User: What is the target, and where is the site?

Expert: It is NtaB, an NADH-dependent FMN reductase from Alphaproteobacteria. The site spans helices, strands and loops, mixing charged and hydrophobic side chains.

User: Here is the target: MKTVTPGPGSERSYRDALGRFATGVTVVTTAGPDGPMAITANSFSSLSLDPPLVLWAPAKSSRRYQLFCDTPRFAIHVLADDQLPVALHFARTGHDFAPMDWEVGPDGLPLLRHFAARFDCTRHDVHDGGDHAIVVGRVNDVTIGDADPLVFANGEYGRFSLGL

And the starting nanobody: EVQLVESGGGLVQPGRSLTLSCAASGFTSGINAMGWYRQAPGKQRELVAAISRALTNYADSVKGRFTISRDNAKNSIYLQMNSLRPEDTALYYCAAFDIIAQAGYWGQGTQVTVSS

The predicted pose of the binder on its target:
């Protein structure tokens, strides 16, 4: 058992501790002034059932940060377990949707056609979160896909397994 | 800062093999996935293969011919390209991703040319 104080020299240990909490992997999309925009993140969480609220956290170091804080509409796509390539793609570039199977939804919202689940949101609030913001979305519609989610745990990408 | 350096490109005849290498250096402790992309002249950049510790994925056009692998001790990934075709001619880029920081990194690329 190991105890560390977060800071310079302990960044790996802190990231290891964060990795003990398994997450999905998401791609968040919105309409930008120059076309559709997307960003890969694993910071998704449920927040409220009534009203139906979720949250995620864009990084302030991202060139896409301000757009995602200011946008009135966004979609959060929980990626399927075969979509690691999609996660890597939108980490690299936010604007290249050409290789993706996608459509324009209500209010111009860019929507991917493949996912484990999709949360179509109106921005509810934005809070400061240090080197990220906390963006709260009110869920207008949810679409549930057939695929199991891509999982991030222990610093690794994996698949969900029900069995033992 | 993460730096990615590709190597191993070259001119080869159809049907032959090449191995590409990509070495990551700098602050690499946050990298959780890496991959290979390619860009042919006049085309958009496309993912070829992606790897994390537990998962690999391939573009349909390269399944069965290309194999991605990683060496964690050297912070490196490799792309073994077998049965090369003229359509595989492209500039091949290494990429890495830190999902927590939401940061992507990109190499300069290595040219692969498949022609008689």
């Amino acid at each position: 058992m190991k105890t560390v104080t977060p800071g310079p020299g302990s960044e790996r240990s802190y990231r290891d501790a964060l990795g003990r909490f398994a997450t999905g992997v998401t791609v968040v999309t919105t309409a930008g002034p120059d076309g559709p925009m997307a960003i890969t993140a694993n910071s998704f969480s449920s927040l409220s059932l009534d009203p139906p609220l979720v949250l995620w956290a864009p990084a302030k170091s991202s060139r896409r940060y301000q757009l995602f804080c200011d946008t009135p509409r966004f979609a959060i796509h929980v990626l399927a377990d075969d979509q690691l390539p999609v996660a890597l793609h939108f980490a690299r570039t936010g604007h290249d949707f050409a290789p993706m199977d996608w459509e324009v939804g209500p209010d111009g919202l860019p929507l991917l056609r493949h996912f484990a689940a999709r949360f179509d949101c109106t921005r509810h609030d934005v809070h400061d979160g240090g080197d990220h913001a906390i963006v709260v979305g009110r869920v207008n519609d949810v679409t549930i896909g057939d695929a199991d989610p891509l999982v991030f745990a222990n610093g690794e990408y994996g698949r969900f397994s029900l069995g033992l | 800062e993460v730096q990615l350096v590709e190597s191993g490109g070259g001119l080869v005849q159809p049907g032959r093999s090449l191995t590409l290498s990509c070495a990551a250096s700098g602050f690499t402790s946050g990298i959780n996935a890496m991959g290979w992309y390619r860009q042919a002249p006049g085309k958009q950049r496309e993912l070829v293969a992606a790897i994390s510790r537990a998962l690999t994925n391939y573009a349909d056009s390269v399944k069965g011919r290309f194999t991605i692998s990683r060496d964690n001790a050297k912070n490196s990934i490799y792309l073994q390209m077998n049965s090369l075709r003229p359509e595989d001619t492209a500039l091949y880029y290494c990429a890495a991703f830190d999902i927590i920081a939401q940061a992507g990194y990109w190499g300069q690329g290595t040219q692969v040319t498949v022609s008689s």

How should I read the results?

Expert: Every structure and outcome here is a model's prediction, plausible but untested by experiment. Numbering is sequential along each chain, not an antibody scheme. Each variant is made from and compared with the reference, the best design so far. All swaps are in the binder.

User: What do A54I in CDR2 and I99F in CDR3 do?

Expert: They are predicted to bind worse. Neither this variant nor the start is placed reliably on the target, so contacts cannot say why.

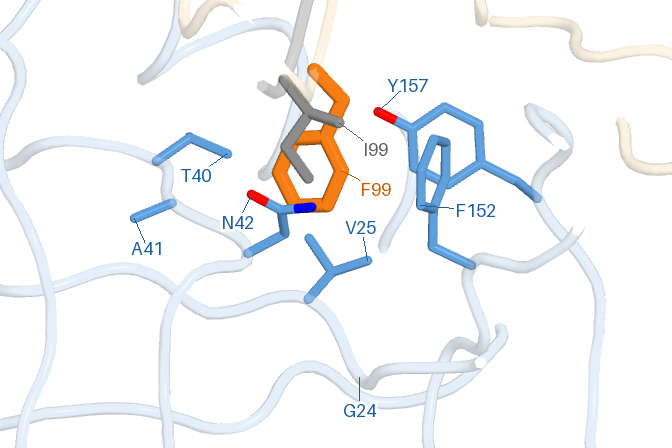
I99F near target V25, F152 and Y157, with the old side chain gray, the new one orange and target residues blue. Dashes in these pictures mark polar contacts in a single prediction; the description keeps to bonds found in a majority of the models.

User: And S52K in CDR2 with D98A in CDR3?

Expert: The pair is predicted to destabilize the complex. It adds a positive charge and removes a negative one, but the binding geometry remains too uncertain to interpret.

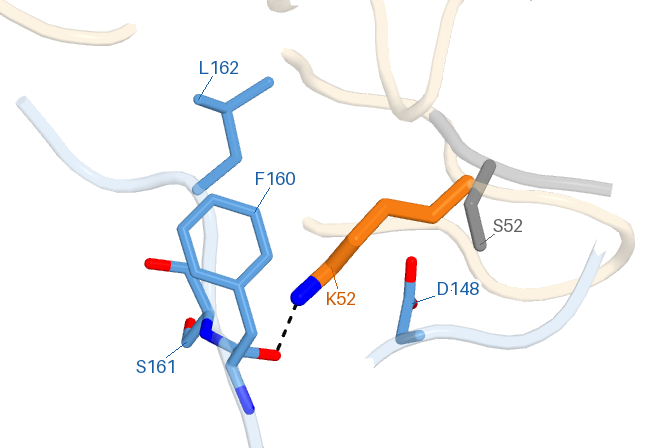
S52K near target D148 and F160, with the old binder laid onto the new pose.

User: What about S52K with F97Y in CDR3?

Expert: Predicted binding is again worse, with no dependable pose. Both variants share S52K, but neither isolates it. The start remains the reference.

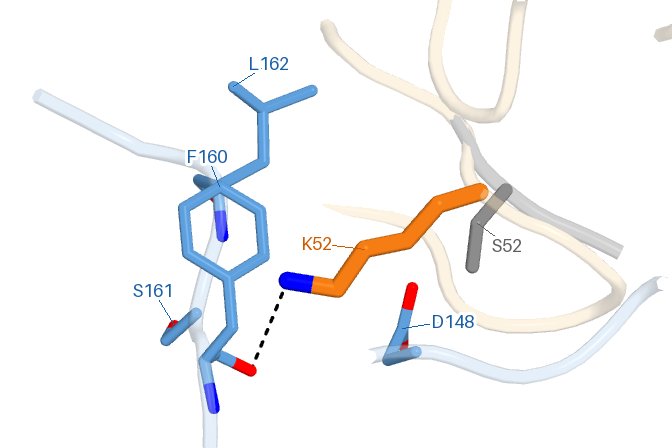
S52K near target F160, S161 and L162, with the old binder laid onto the new pose.

User: What does S29F in CDR1 do?

Expert: It is predicted to stabilize the complex and becomes the reference. The nanobody now takes a well-defined position, with F29 against target helix residues R12 and R15. An aromatic ring can lie along arginine side chains, probably offering surface that serine cannot.

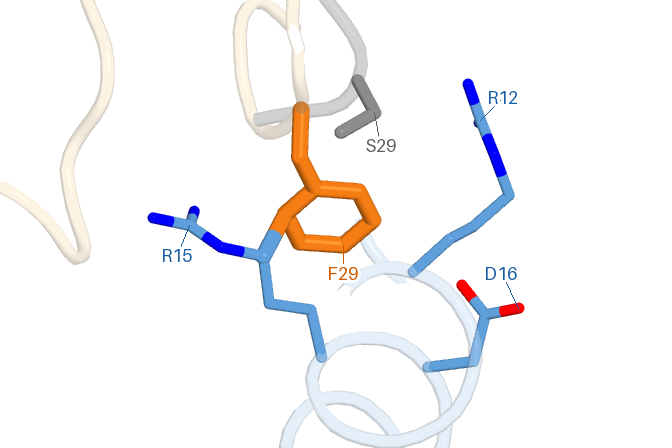
S29F beside target R12, R15 and D16.

User: How about I100R and A101K in CDR3?

Expert: This variant is predicted to bind better, and both swaps carry forward. I100 rests against target R15, while A101 only grazes target R15, A59 and S61. R100 keeps the R15 contact, reaches target L18 and hydrogen-bonds through its backbone to target H132. Binder Q102 also gains contact with target I39. Both new positive charges lie near R15, so the added contacts presumably outweigh some repulsion.

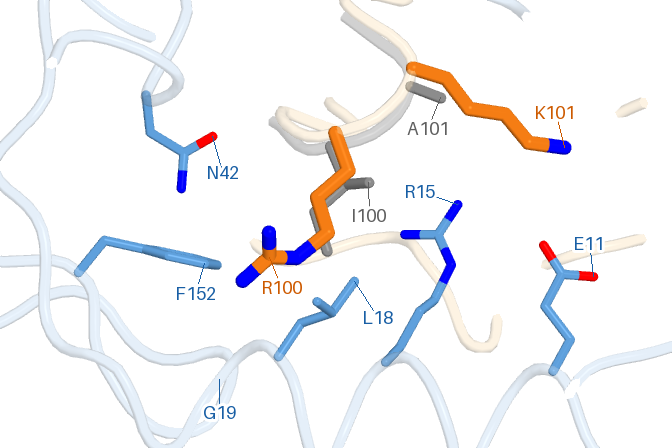
I100R and A101K near target E11, R15 and L18.

User: What happens with A33Y in CDR1 and G104I in CDR3?

Expert: Predicted binding is far worse. In the reference, A33 sits against target Y157, and G104 makes a backbone-to-backbone hydrogen bond with target A91. The variant has no reliable placement. Crowding is plausible at either small residue, but the pair cannot separate them.

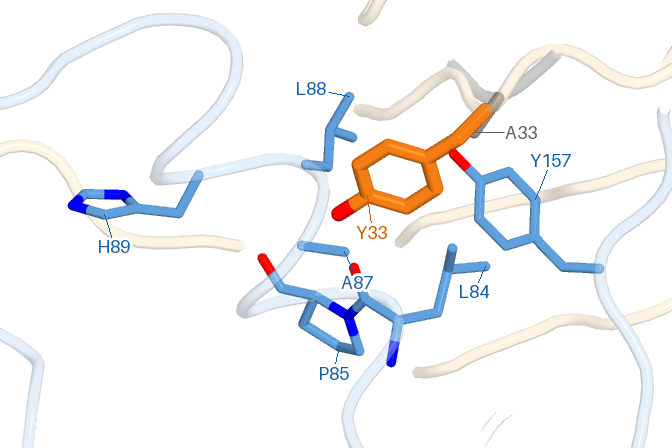
A33Y near target L84, L88 and Y157, with the variant laid onto the earlier design's pose.

User: And R53N in CDR2?

Expert: Predicted stability is about unchanged, so R53 stays. Its salt bridge to target E156 gives way to an asparagine hydrogen bond, with packing retained and some contacts shifting elsewhere. A neutral polar partner seems to serve E156 about equally well.

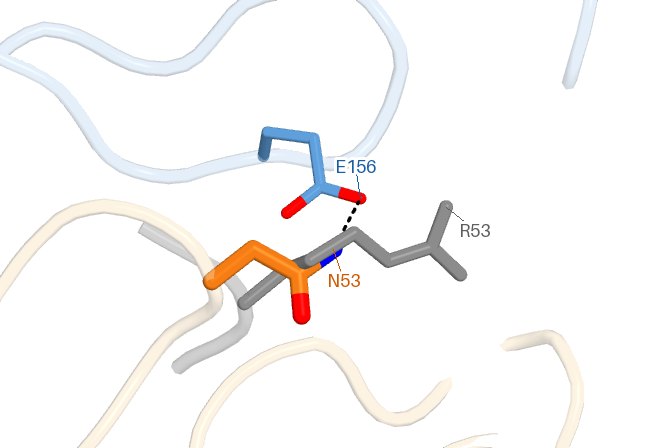
R53N beside target E156.

User: What about L55D, also in CDR2?

Expert: It is predicted to bind about the same, and L55 stays. Leucine lies against target Y157, G158 and R159, whereas aspartate forms a salt bridge with R159. The charge pair may roughly repay the lost packing.

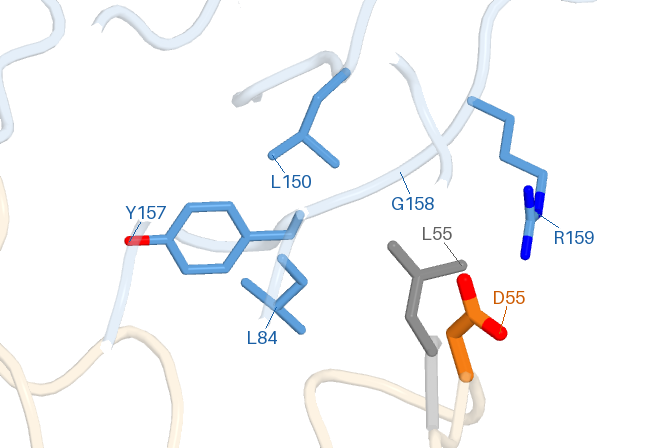
L55D near target Y157, G158 and R159.

User: What do D98H and I99H do in CDR3?

Expert: Together they are predicted to destabilize the complex and are dropped. D98 forms a salt bridge with target R15, which H98 merely brushes. I99 nestles among target V25, A41, N42 and F152, while H99 keeps the last two and hydrogen-bonds to target N42 and Y157. The new bonds apparently cannot replace the charge pair and hydrophobic fit together.

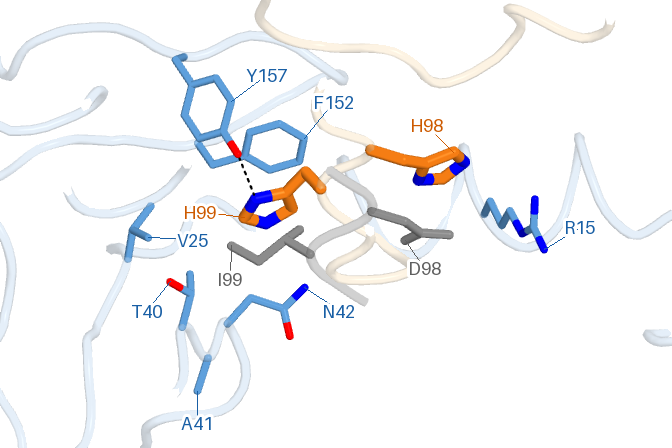
D98H and I99H among target R15, V25, N42, F152 and Y157.

User: And I51L with S52I in CDR2?

Expert: The prediction is worse binding, so neither is kept. In the reference, I51 scarcely meets target L84, and S52 lies against target Y157. A branched side chain might crowd Y157, but the variant's pose is too uncertain to tell.

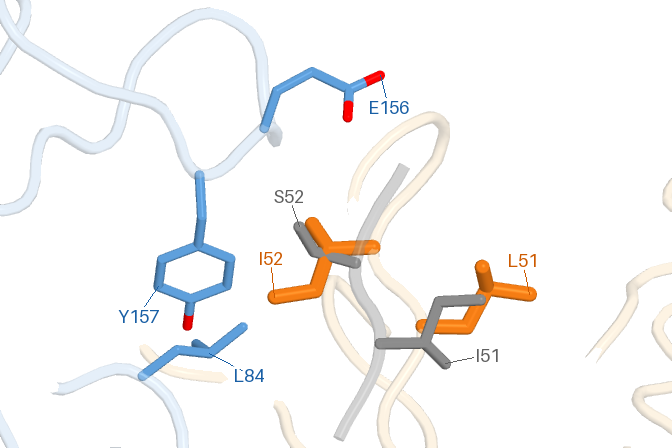
I51L and S52I near target L84, E156 and Y157.

User: How do N32D in CDR1 and F97M in CDR3 fare?

Expert: They are predicted to stabilize the complex greatly, giving a new reference. D32 keeps asparagine's contacts with target F152 and Y157 and adds a hydrogen bond to Y157. Where F97 meets target T40 and A91, M97 lies along target helix residues A87, L88 and A91. Binder A95 also reaches L88, and binder R45 no longer sits near the like-charged target R92. Flexible methionine may fit the helix better, but neither swap can be credited alone.

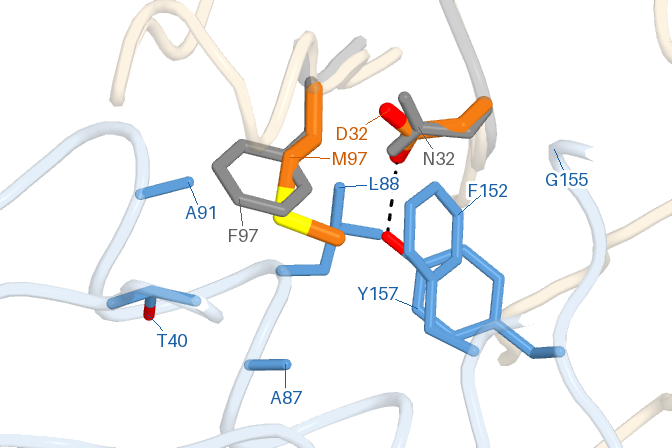
N32D and F97M among target A87, L88, A91, F152 and Y157.

User: What about N57Q in CDR2?

Expert: It is predicted to bind better and joins the reference. N57 contacts target P85. Q57 keeps that contact, adds target D82 and hydrogen-bonds to the backbone of target D81 and L84. The extra methylene probably brings the same amide within reach.

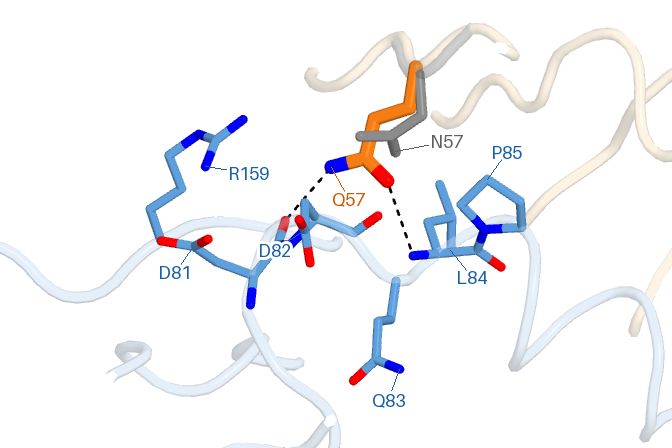
N57Q beside target D81, D82, L84 and P85.

User: And A96W with R100Q in CDR3?

Expert: Worse binding is predicted, so the reference stands. Like alanine, W96 only skims target L88. Q100 replaces the like-charge pairing at target R15 with hydrogen bonds, but gives up target L18 and H132. Binder D32 also loses its contacts with target F152 and Y157. The bulky tryptophan might displace neighboring loops, though either swap could be responsible.

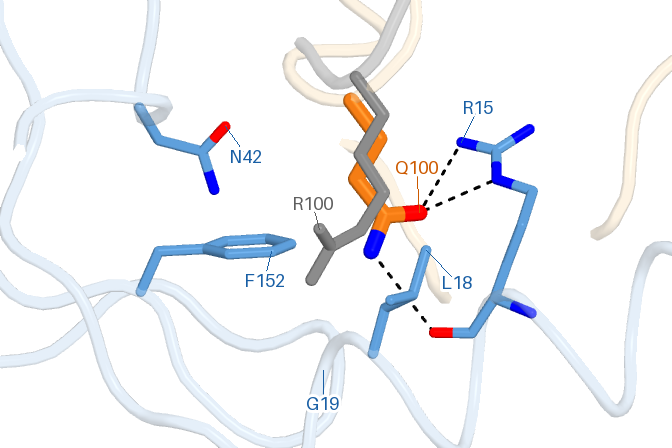
R100Q near target R15, L18 and F152.

User: What do A33W in CDR1 and Q102L in CDR3 do?

Expert: They are predicted to destabilize the complex severely and are discarded. The variant has no trustworthy pose. In the reference, Q102 fits against target I39, A41, P58 and A59 and hydrogen-bonds to the backbone of target A57 and A59. A leucine side chain cannot make such bonds, and tryptophan may not fit where A33 meets target Y157.

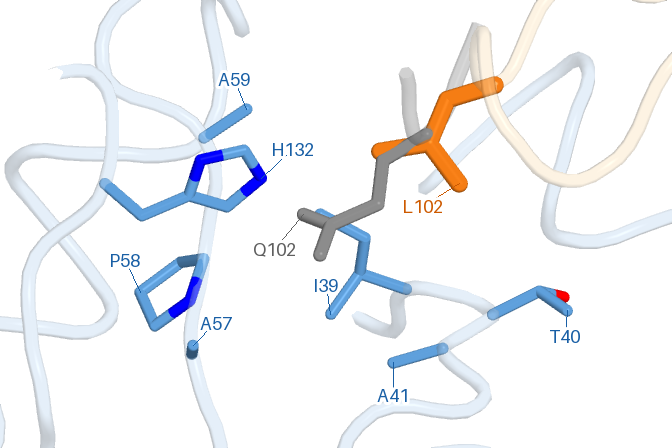
Q102L near target I39, A57, P58 and A59.

User: How about M34G in CDR1?

Expert: It is predicted to bind worse, so M34 stays. Either residue has only marginal contact with target L88, so the interface does not explain this. Position 34 usually points into a nanobody's core, and glycine may remove support for the loop.

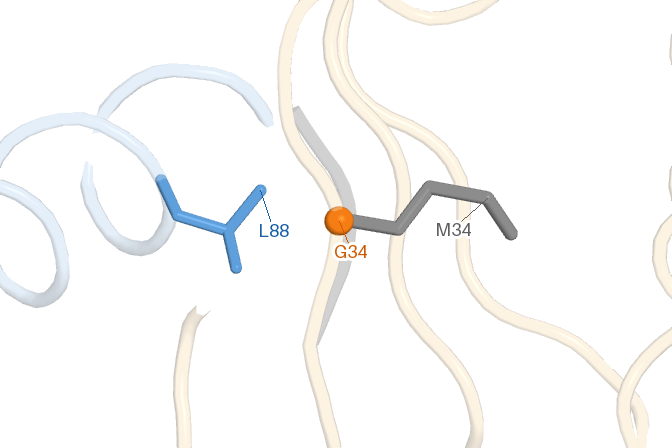
M34G near target L88.

User: And A33Y by itself?

Expert: Predicted binding is far worse. Tyrosine keeps alanine's contact with target Y157 and adds target L84 and L88. However, binder Y37 loses its packing and hydrogen bond with target H89, and binder F29 loses target R15. The ring probably wedges the partners out of alignment. Bulk here could also account for both earlier pairs that enlarge A33.

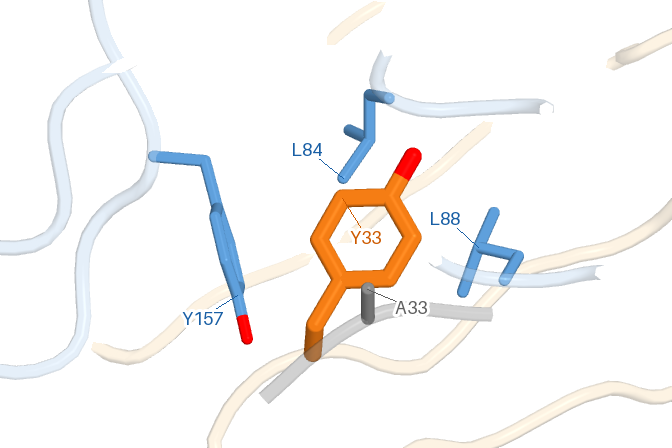
A33Y among target L84, L88 and Y157.

User: Which design comes out best overall?

Expert: The one carrying S29F, N32D, N57Q, F97M, I100R and A101K, which is predicted to bind far better than the start and has a confidently modelled interface.

Its sequence is: EVQLVESGGGLVQPGRSLTLSCAASGFTFGIDAMGWYRQAPGKQRELVAAISRALTQYADSVKGRFTISRDNAKNSIYLQMNSLRPEDTALYYCAAMDIRKQAGYWGQGTQVTVSS

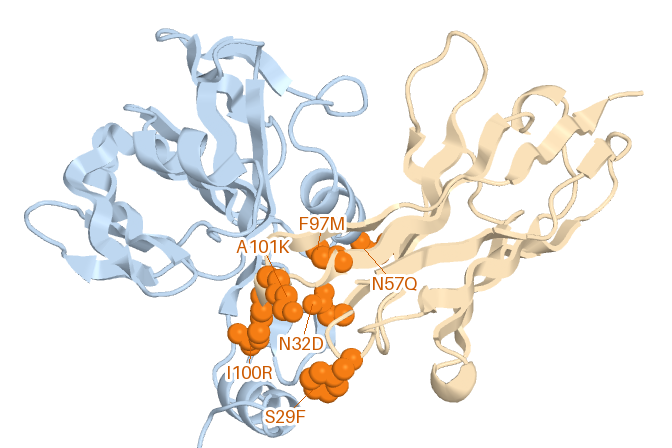
The final complex, with the target pale blue, the binder pale orange and side chains that differ from the start as orange spheres.

User: What does this target want from a binder?

Expert: The predictions favor an aromatic ring at binder position 29 against target R12 and R15, and glutamine at 57 to reach the backbone of target D81 and L84. Single swaps support both. As pairs, they favor D32 bonding to target Y157 with M97 along the target's L88 helix, and the long side chains of R100 and K101 near target R15.

They also favor keeping an acid at 98 for target R15, an aliphatic residue at 99 against target V25 and F152, and an amide at 102 for the backbone of target A57 and A59, though none is tested alone. Positions 53 and 55 tolerate the polar alternatives tried.

Above all, they disfavor bulk at 33, and they also argue against glycine at 34. With less certainty, binder positions 52, 96 and 104 are best kept small.